Minibinder design against a bacterial 2',3'-cyclic-nucleotide 2'-phosphodiesterase

This site mixes two kinds of chemistry. Its strands present valine, leucine, isoleucine and phenylalanine, while acidic side chains, histidines and backbone groups lie among and beside them. A binder has to cover the nonpolar surface without stranding the polar groups. The target is a bacterial 2',3'-cyclic-nucleotide 2'-phosphodiesterase, possibly a single domain of it, and the binder has 63 residues. All structures and binding outcomes here are computed predictions, and none comes from an assay.

Target sequence: MQLVSVLKEKTPVVFVDFHAEATSEKIAMGRFLDGKVSAVVGTHTHVQTADEQIFPGGTAFLCDVGFTGAHESVIGRRIEPVLKRFVSGLPQRFEVADEDVRFSAVLITVDDITGKSTAIERIFEKLES

Starting binder sequence: QNYSKEDMKIIRLALRIFRRLIGEEEKIIPISIIPFPELEISRLILKSEDGFYLIDYYNPKNF

A model of the two together, with the target as the first chain:
Amino acid sequence: MQLVSVLKEKTPVVFVDFHAEATSEKIAMGRFLDGKVSAVVGTHTHVQTADEQIFPGGTAFLCDVGFTGAHESVIGRRIEPVLKRFVSGLPQRFEVADEDVRFSAVLITVDDITGKSTAIERIFEKLES
Amino acid sequence: QNYSKEDMKIIRLALRIFRRLIGEEEKIIPISIIPFPELEISRLILKSEDGFYLIDYYNPKNF
């Protein structure tokens, strides 16, 4: 298990944040936790996946929620310094990108009594200037 | 609730977008920020009447 975060609630609502490189590890963890937690939402690539679903036991699943920020970028960083690092192998100064801001999110509807998820919906929007 | 300036920027952005999508009368409360420092990403969790919103955002180590 790479990284696991559980939302601290005084209800049966439990979220698991799962960081793993392999998609198979994310899916396997989701299936293993089905019916035991409200949602398993992964991260690693920071590209929103179109695999949202509610498993038969009431656990919501998504491999990656993506990221909110500047999308004219390499995961929020300005493109040029990142490419220079790839080419040279030498450290480059960090620079935050600021163009093409997009909102990437997921909405998970949970029954507060049972802790079971009843819906999951992806949200991905470009911010208009 | 311990929110940095960068955290507050994302929370305000999320609230602006949700106002457009689900209406101004829906109450949305930030309940958690979960850092993934090795990825320079943080996860914001918001609670609404409809459910929970999960948002990952770039959060560099330079704070």

In the starting model, the binder's helix rests on target F103, E125 and L127. Its third strand pairs with the target backbone at I108, V106 and T68, and its second strand forms salt bridges from E40 to target R77 and from R43 to target D17. This design is the first lead, and each trial is made from the current lead and compared with it.

Trial 1. The substitution is I41→D, in the binder's second strand, where the isoleucine lies against target H46. The modelled interaction gets far weaker, and the substitution is dropped. No reliable bound arrangement emerges, so the aspartate's contacts cannot be read. A plausible explanation is that a short, charged side chain gives up nonpolar contact and is costly to take out of water.

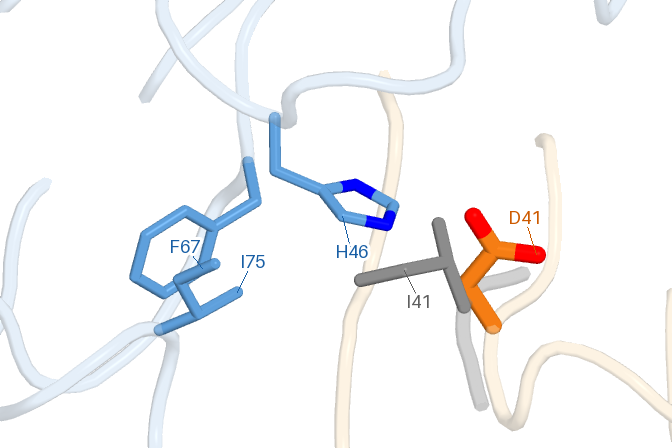
I41→D beside target H46, F67 and I75, with the old side chain in gray, the new one in orange and target residues in blue. Here and below, any dashes link polar atoms that lie close in one sampled model; some don't hold up in repeat predictions, and the text doesn't count them.

Trial 2. A14→Q/D56→E changes the helix and the third strand. Binder A14 touches target F103, while binder D56 contacts target V65, pairs with the backbone of T68 and sits near the like charge of D64. The result is a much weaker modelled interaction, and neither substitution is kept. The complex is too uncertain to show contacts. Glutamine may crowd the space that alanine occupies, and glutamate retains the negative charge, but their effects cannot be separated.

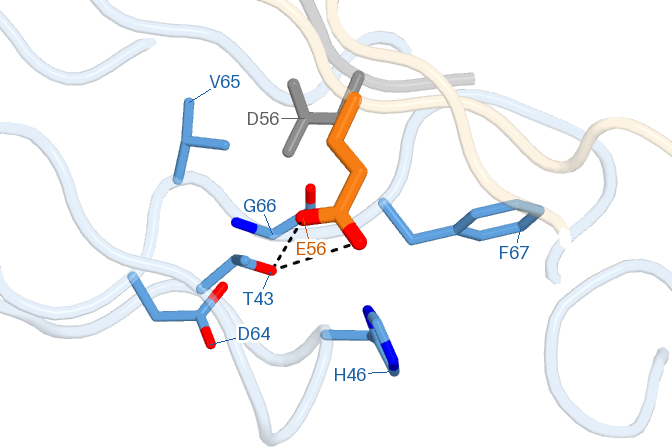
D56→E with target T43, H46, D64, V65, G66 and F67.

Trial 3. F36→M replaces a ring in the binder's first strand that rests on target D17 and T43. The modelled interaction is essentially unchanged, and the lead keeps F36. Methionine only grazes target Q2 and T43, and binder D56 is no longer close to target D64. Either the ring contributes little in this arrangement, or relief of the repulsion offsets its loss.

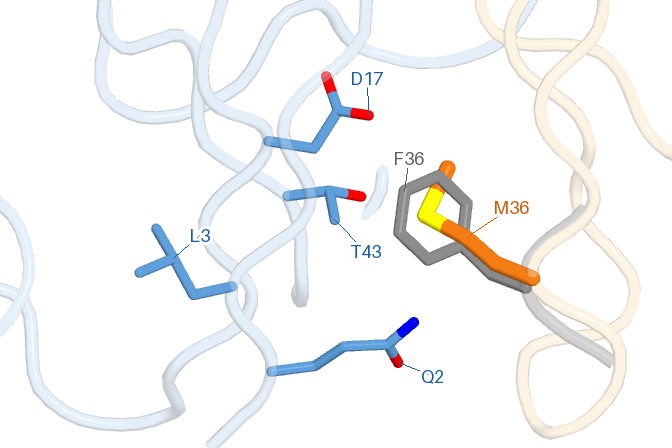
F36→M with target Q2, L3, D17 and T43.

Trial 4. L39→T shortens a binder loop residue that contacts target H19 and H46. Modelled binding stays about level, so the current lead stands. Threonine just brushes H19, and binder Y58 loses its hydrogen bond to target R77. These contacts appear to carry little weight at this stage.

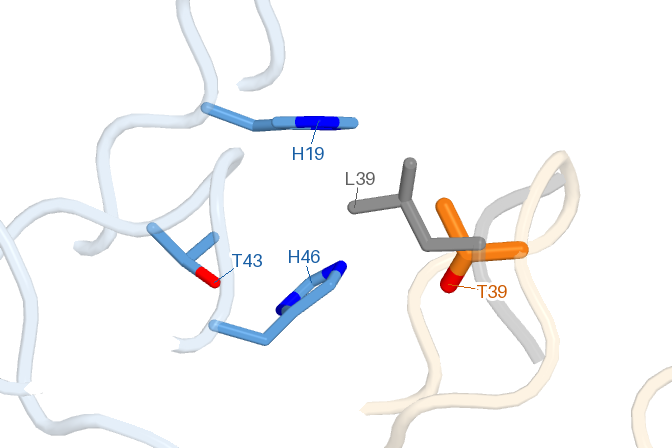
L39→T with target H19, T43 and H46.

Trial 5. In I34→F/I41→L, the first-strand isoleucine has only glancing contact with target S5 and D17, and the second-strand one lies on target H46. The modelled interaction weakens, and the pair is set aside. Binder F34 reaches target V4, and L41 keeps H46. Binder L21 gains target F103 and L127, but binder F36 leaves target T43, and binder D56 now sits near target D17 instead of D64. These rearrangements may cost more than they return, though neither substitution can be blamed alone.

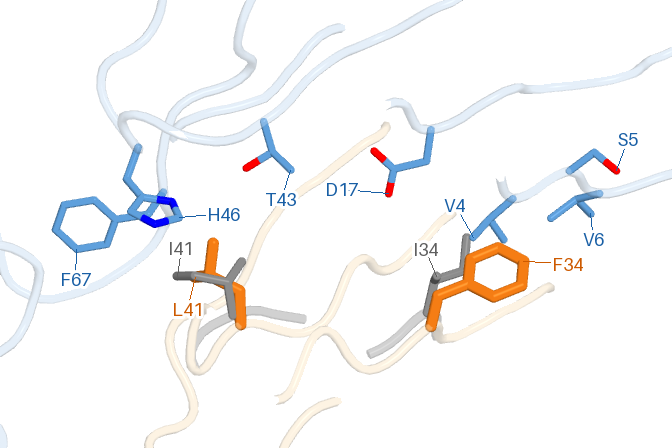
I34→F/I41→L with target V4, S5, V6, D17, T43, H46 and F67.

Trial 6. Next comes I41→M/L54→F. Binder I41 touches target H46, and third-strand L54 sits among target F15, V41 and I108 while pairing with the backbone of V106. Together they strengthen the modelled interaction, and this design becomes the current lead. Both retain the old contacts, with M41 adding target F67 and F54 adding packing against V106. Fuller coverage of nonpolar surface is the likely benefit, although the share of each is unknown.

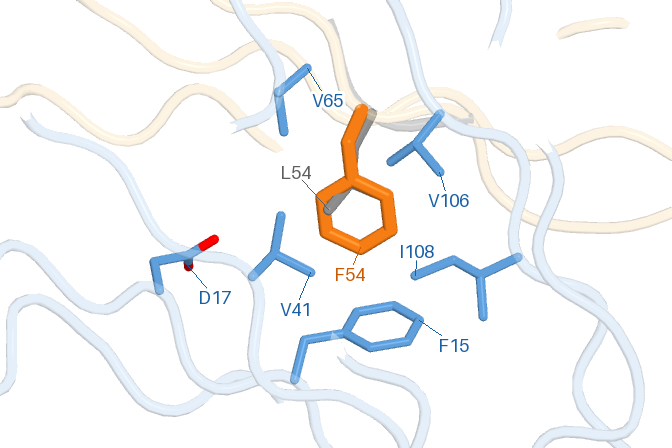
L54→F with target F15, D17, V41, V65, V106 and I108.

Trial 7. I34→R puts a positive charge on the binder's first strand, where isoleucine now touches target V4. There is no appreciable change in the modelled interaction, and I34 stays. The arginine forms a hydrogen bond to target S5 and a salt bridge to D17. Such bonds replace ones that the same groups make with water, which may be why they bring no net gain.

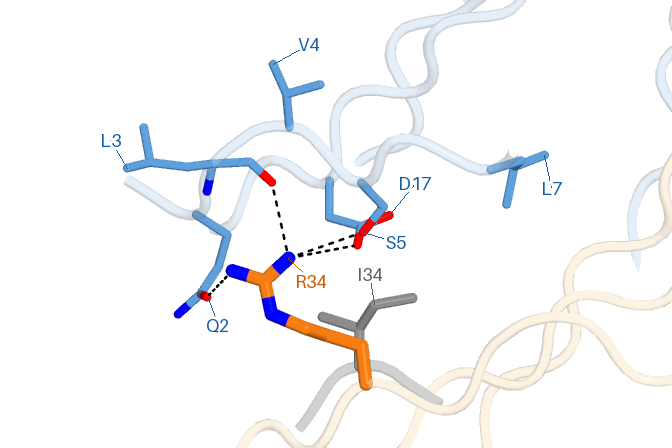
I34→R with target Q2, L3, V4, S5, L7 and D17.

Trial 8. D56→V acts on the third-strand aspartate that pairs with the backbone of target T68 and lies near target D64. The modelled interaction gets far stronger, and the substitution is carried forward. Valine settles against target F103 as the binder shifts. In the helix, I10 gains target T68, L21 gains I123, F18 trades F103 for L107, and I17 leaves L127. Binder F36 also leaves target T43.

The third strand has slipped by one residue: binder Y53, I55 and Y57 now make the backbone bonds that positions 52, 54 and 56 made before. Binder F54 consequently faces target F103 and L107. The gain probably combines removal of a repulsive charge, a β-branched side chain suited to a strand, and the new packing across the interface.

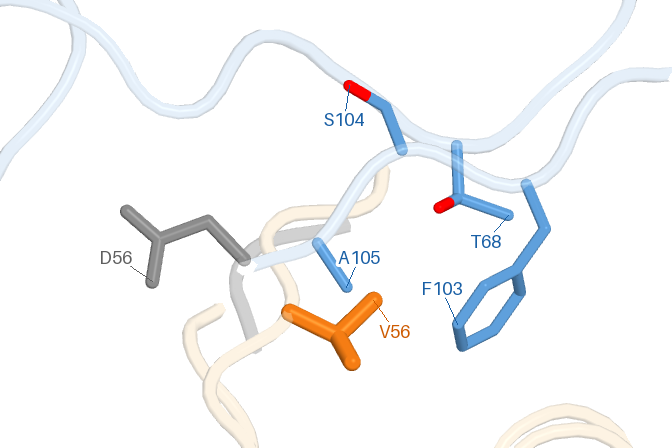
D56→V with target T68, F103, S104 and A105, the old binder overlaid on the new arrangement.

Trial 9. M41→L/Y53→V alters the second and third strands. Binder M41 contacts target H46 and F67. Binder Y53 covers target V13, F15 and V110, donates a hydrogen bond to D112 and pairs with the backbone of I108. The modelled interaction holds roughly steady, and the lead is retained. Leucine preserves the methionine's contacts, while valine keeps only F15 and the backbone pairing. Elsewhere, binder L21 gains target L107 and binder L39 bonds through its backbone to target H46, so gains may be masking the loss of the ring.

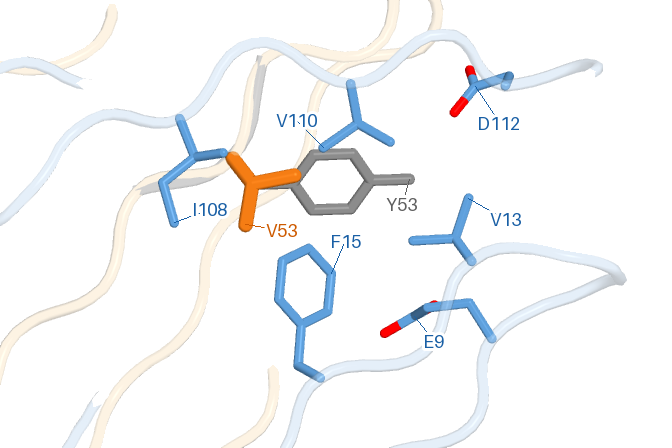
Y53→V with target E9, V13, F15, I108, V110 and D112.

Trial 10. I55→M/F63→R involves the third strand and the binder's last residue. I55 nestles against target F15, V41 and V106 and pairs with the V106 backbone, whereas F63 skims target T68. A weaker modelled interaction follows, and both are discarded. Methionine keeps the pairing but misses F15, arginine finds no lasting partner, and the salt bridge from binder K47 to target D112 disappears. The branched isoleucine may fit this spot better, but the arginine could also be responsible.

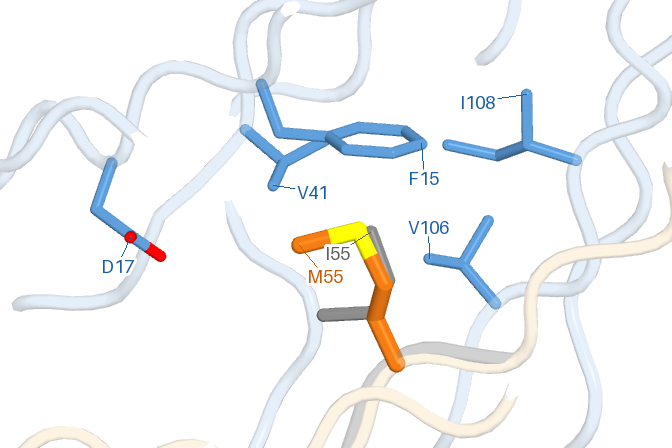
I55→M with target F15, D17, V41, V106 and I108.

Trial 11. F54→H/Y58→E exchanges two aromatic residues of the third strand. Binder F54 is surrounded by target F103, A105, V106, L107 and I123, and binder Y58 lightly touches target T68. The modelled interaction becomes much weaker, leaving the lead as it is. The binder moves, placing H54 on target F15 and V110 with a backbone bond to I108, so the strand seems to slip again. Binder E58 hydrogen bonds to target T43 and H46, but the helix loses its contacts from A14 to target F103 and from F18 to L107. Histidine is probably too polar for the phenylalanine's surroundings, though the glutamate may also drive the move.

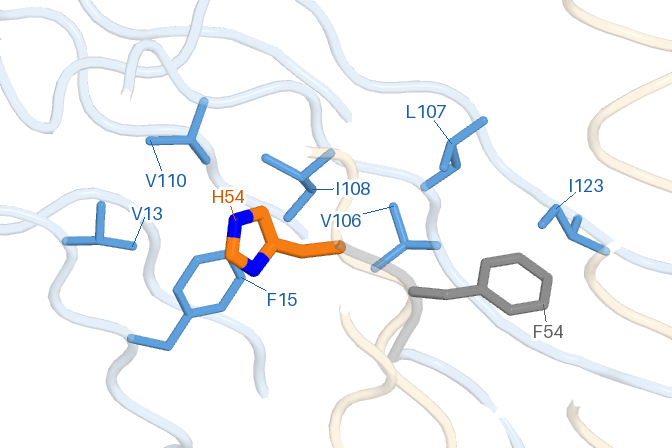
F54→H with target V13, F15, V106, L107, I108, V110 and I123.

Trial 12. In I31→Y/Y57→Q, first-strand I31 is in marginal contact with target L7 and E9. Third-strand Y57 hydrogen bonds to target D17, lies against H19, G42, T43 and V65, and pairs with the backbone of T68. Modelled binding gets weaker, and the pair is not kept. Binder Y31 has no consistent target contact. Q57 retains V65 and the backbone pairing and bonds to target T43, H46 and the G66 backbone, but gives up D17, H19 and G42. The new polar bonds may not replace the ring's broad coverage, although the change at 31 is not tested separately.

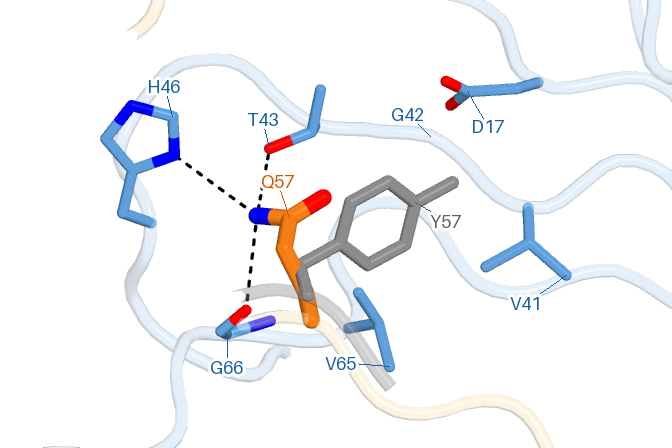
Y57→Q with target D17, V41, G42, T43, H46, V65 and G66.

Trial 13. Y3→F/M41→L combines a binder loop residue that has no stable target contact with the methionine lying on target H46 and F67. The modelled interaction gets stronger, making this the current lead. F3 still has no regular partner, and L41 touches the same residues as methionine. Binder L39 gains target H44 and a backbone bond to H46, and binder L21 gains target L107, while a few other contacts lapse. That H46 bond and L107 contact also accompany leucine in trial 9, hinting that it helps seat the neighbouring loop. Leucine is never tested alone, however, and the contacts reveal no role for F3.

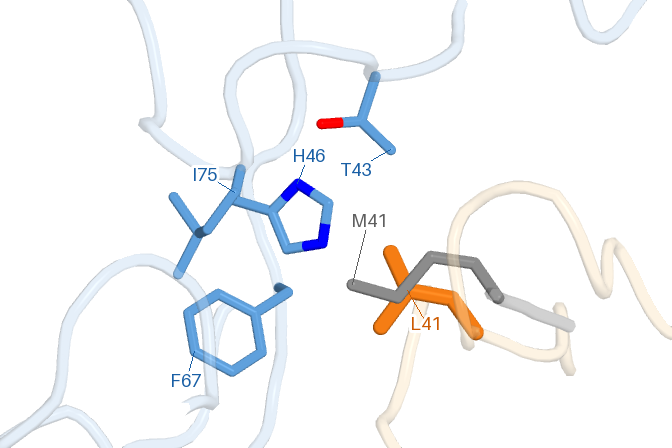
M41→L with target T43, H46, F67 and I75.

Trial 14. F18→H changes a binder helix residue that leans on target L107. This makes the modelled interaction far weaker, and F18 is retained. Histidine holds no persistent target contact. Binder L21 also loses L107, and binder F54 loses target A105 and V106. The spread of these losses suggests that F18 supports a hydrophobic cluster shared by helix and strand, which a smaller, more polar ring cannot maintain.

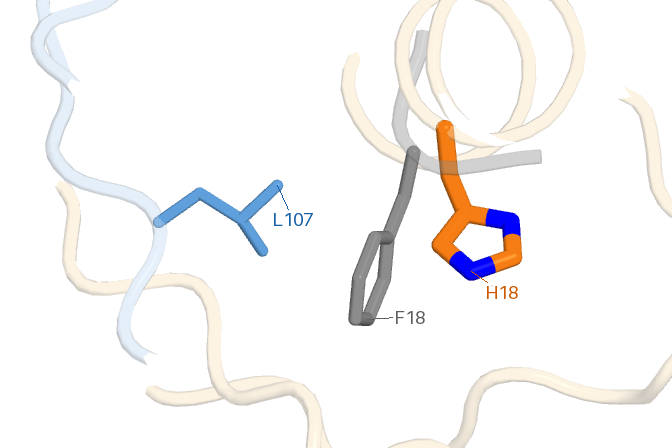
F18→H with target L107.

Trial 15. F36→N replaces the first-strand ring, which now covers target S5, D17 and H19. The modelled interaction comes out weaker, so the substitution is dropped. Asparagine makes only faint contact with target L3 and H19. Binder L39 trades packing on target H44 for H46, and binder I55 loses target V41. Since methionine is tolerated in trial 3, this position may need nonpolar bulk more than a ring, or it may simply matter more after the shift.

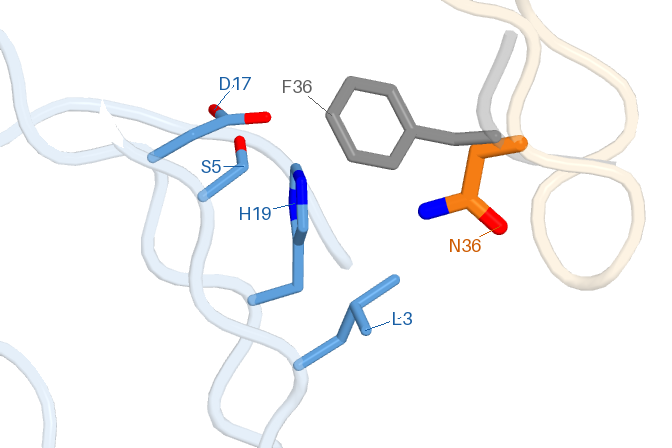
F36→N with target L3, S5, D17 and H19.

Trial 16. R20→H/I22→F alters the binder's helix, where R20 forms a salt bridge with target E125 and I22 touches target L107. The pair weakens the modelled interaction and is not adopted. H20 keeps no target partner. F22 reaches both L107 and I123, but binder F18 and L21 lose L107. The missing salt bridge, displacement of neighbours by the larger ring, or both could account for the result.

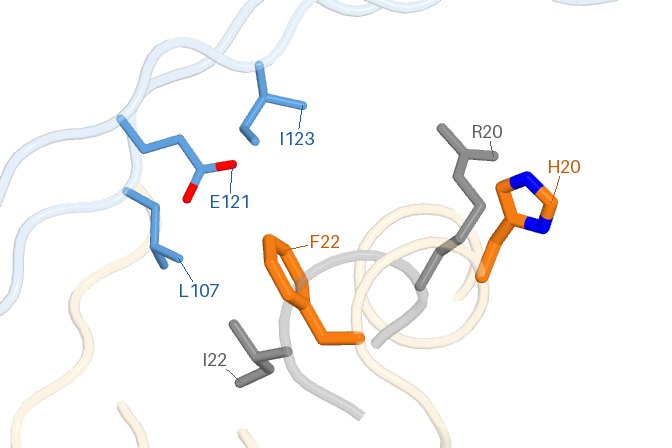
R20→H/I22→F with target L107, E121 and I123, the old binder overlaid on the new arrangement.

The best design overall is the lead from trial 13, which carries Y3→F/I41→L/L54→F/D56→V relative to the start. Its modelled interaction is far stronger than the starting design's, and its interface is predicted with confidence.

Final binder sequence: QNFSKEDMKIIRLALRIFRRLIGEEEKIIPISIIPFPELELSRLILKSEDGFYFIVYYNPKNF

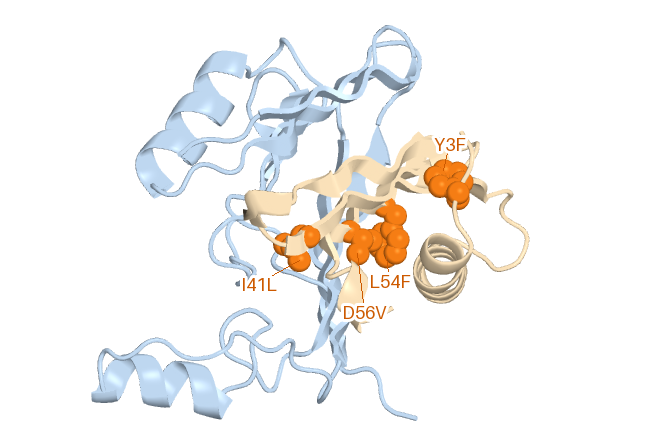
The final complex, with the target in pale blue, the binder in pale orange and side chains that differ from the start as orange spheres.

The predictions favor a binder that pairs a strand with the target backbone at V110, I108, V106 and T68 and covers the nonpolar surface on both sides of it. On one side, binder F54 and V56 join helix residues A14, F18, L21 and I22 over target F103, L107 and I123. The clearest evidence is for valine in place of aspartate at 56 and phenylalanine over histidine at 18, since each is tested alone. On the other side, the models favor I55 against target F15 and V41, and Y57 reaching target D17, though both rest on paired substitutions. Position 53 appears able to take a smaller side chain.

Around this core, the predictions favor leucine or methionine at binder position 41, against target H46 and F67, and a sizeable nonpolar residue at 36. The salt bridge from binder R20 to target E125 is worth provisionally keeping, while those from E40 to R77 and R43 to D17 are untested. The models argue against acidic residues at 41 and 56, a small polar residue at 36, and histidine within the hydrophobic cluster. Extra hydrogen bonds or salt bridges at the expense of packing bring no predicted gain in these trials, and because one substitution can move the whole strand, each position's contacts need checking again after a change.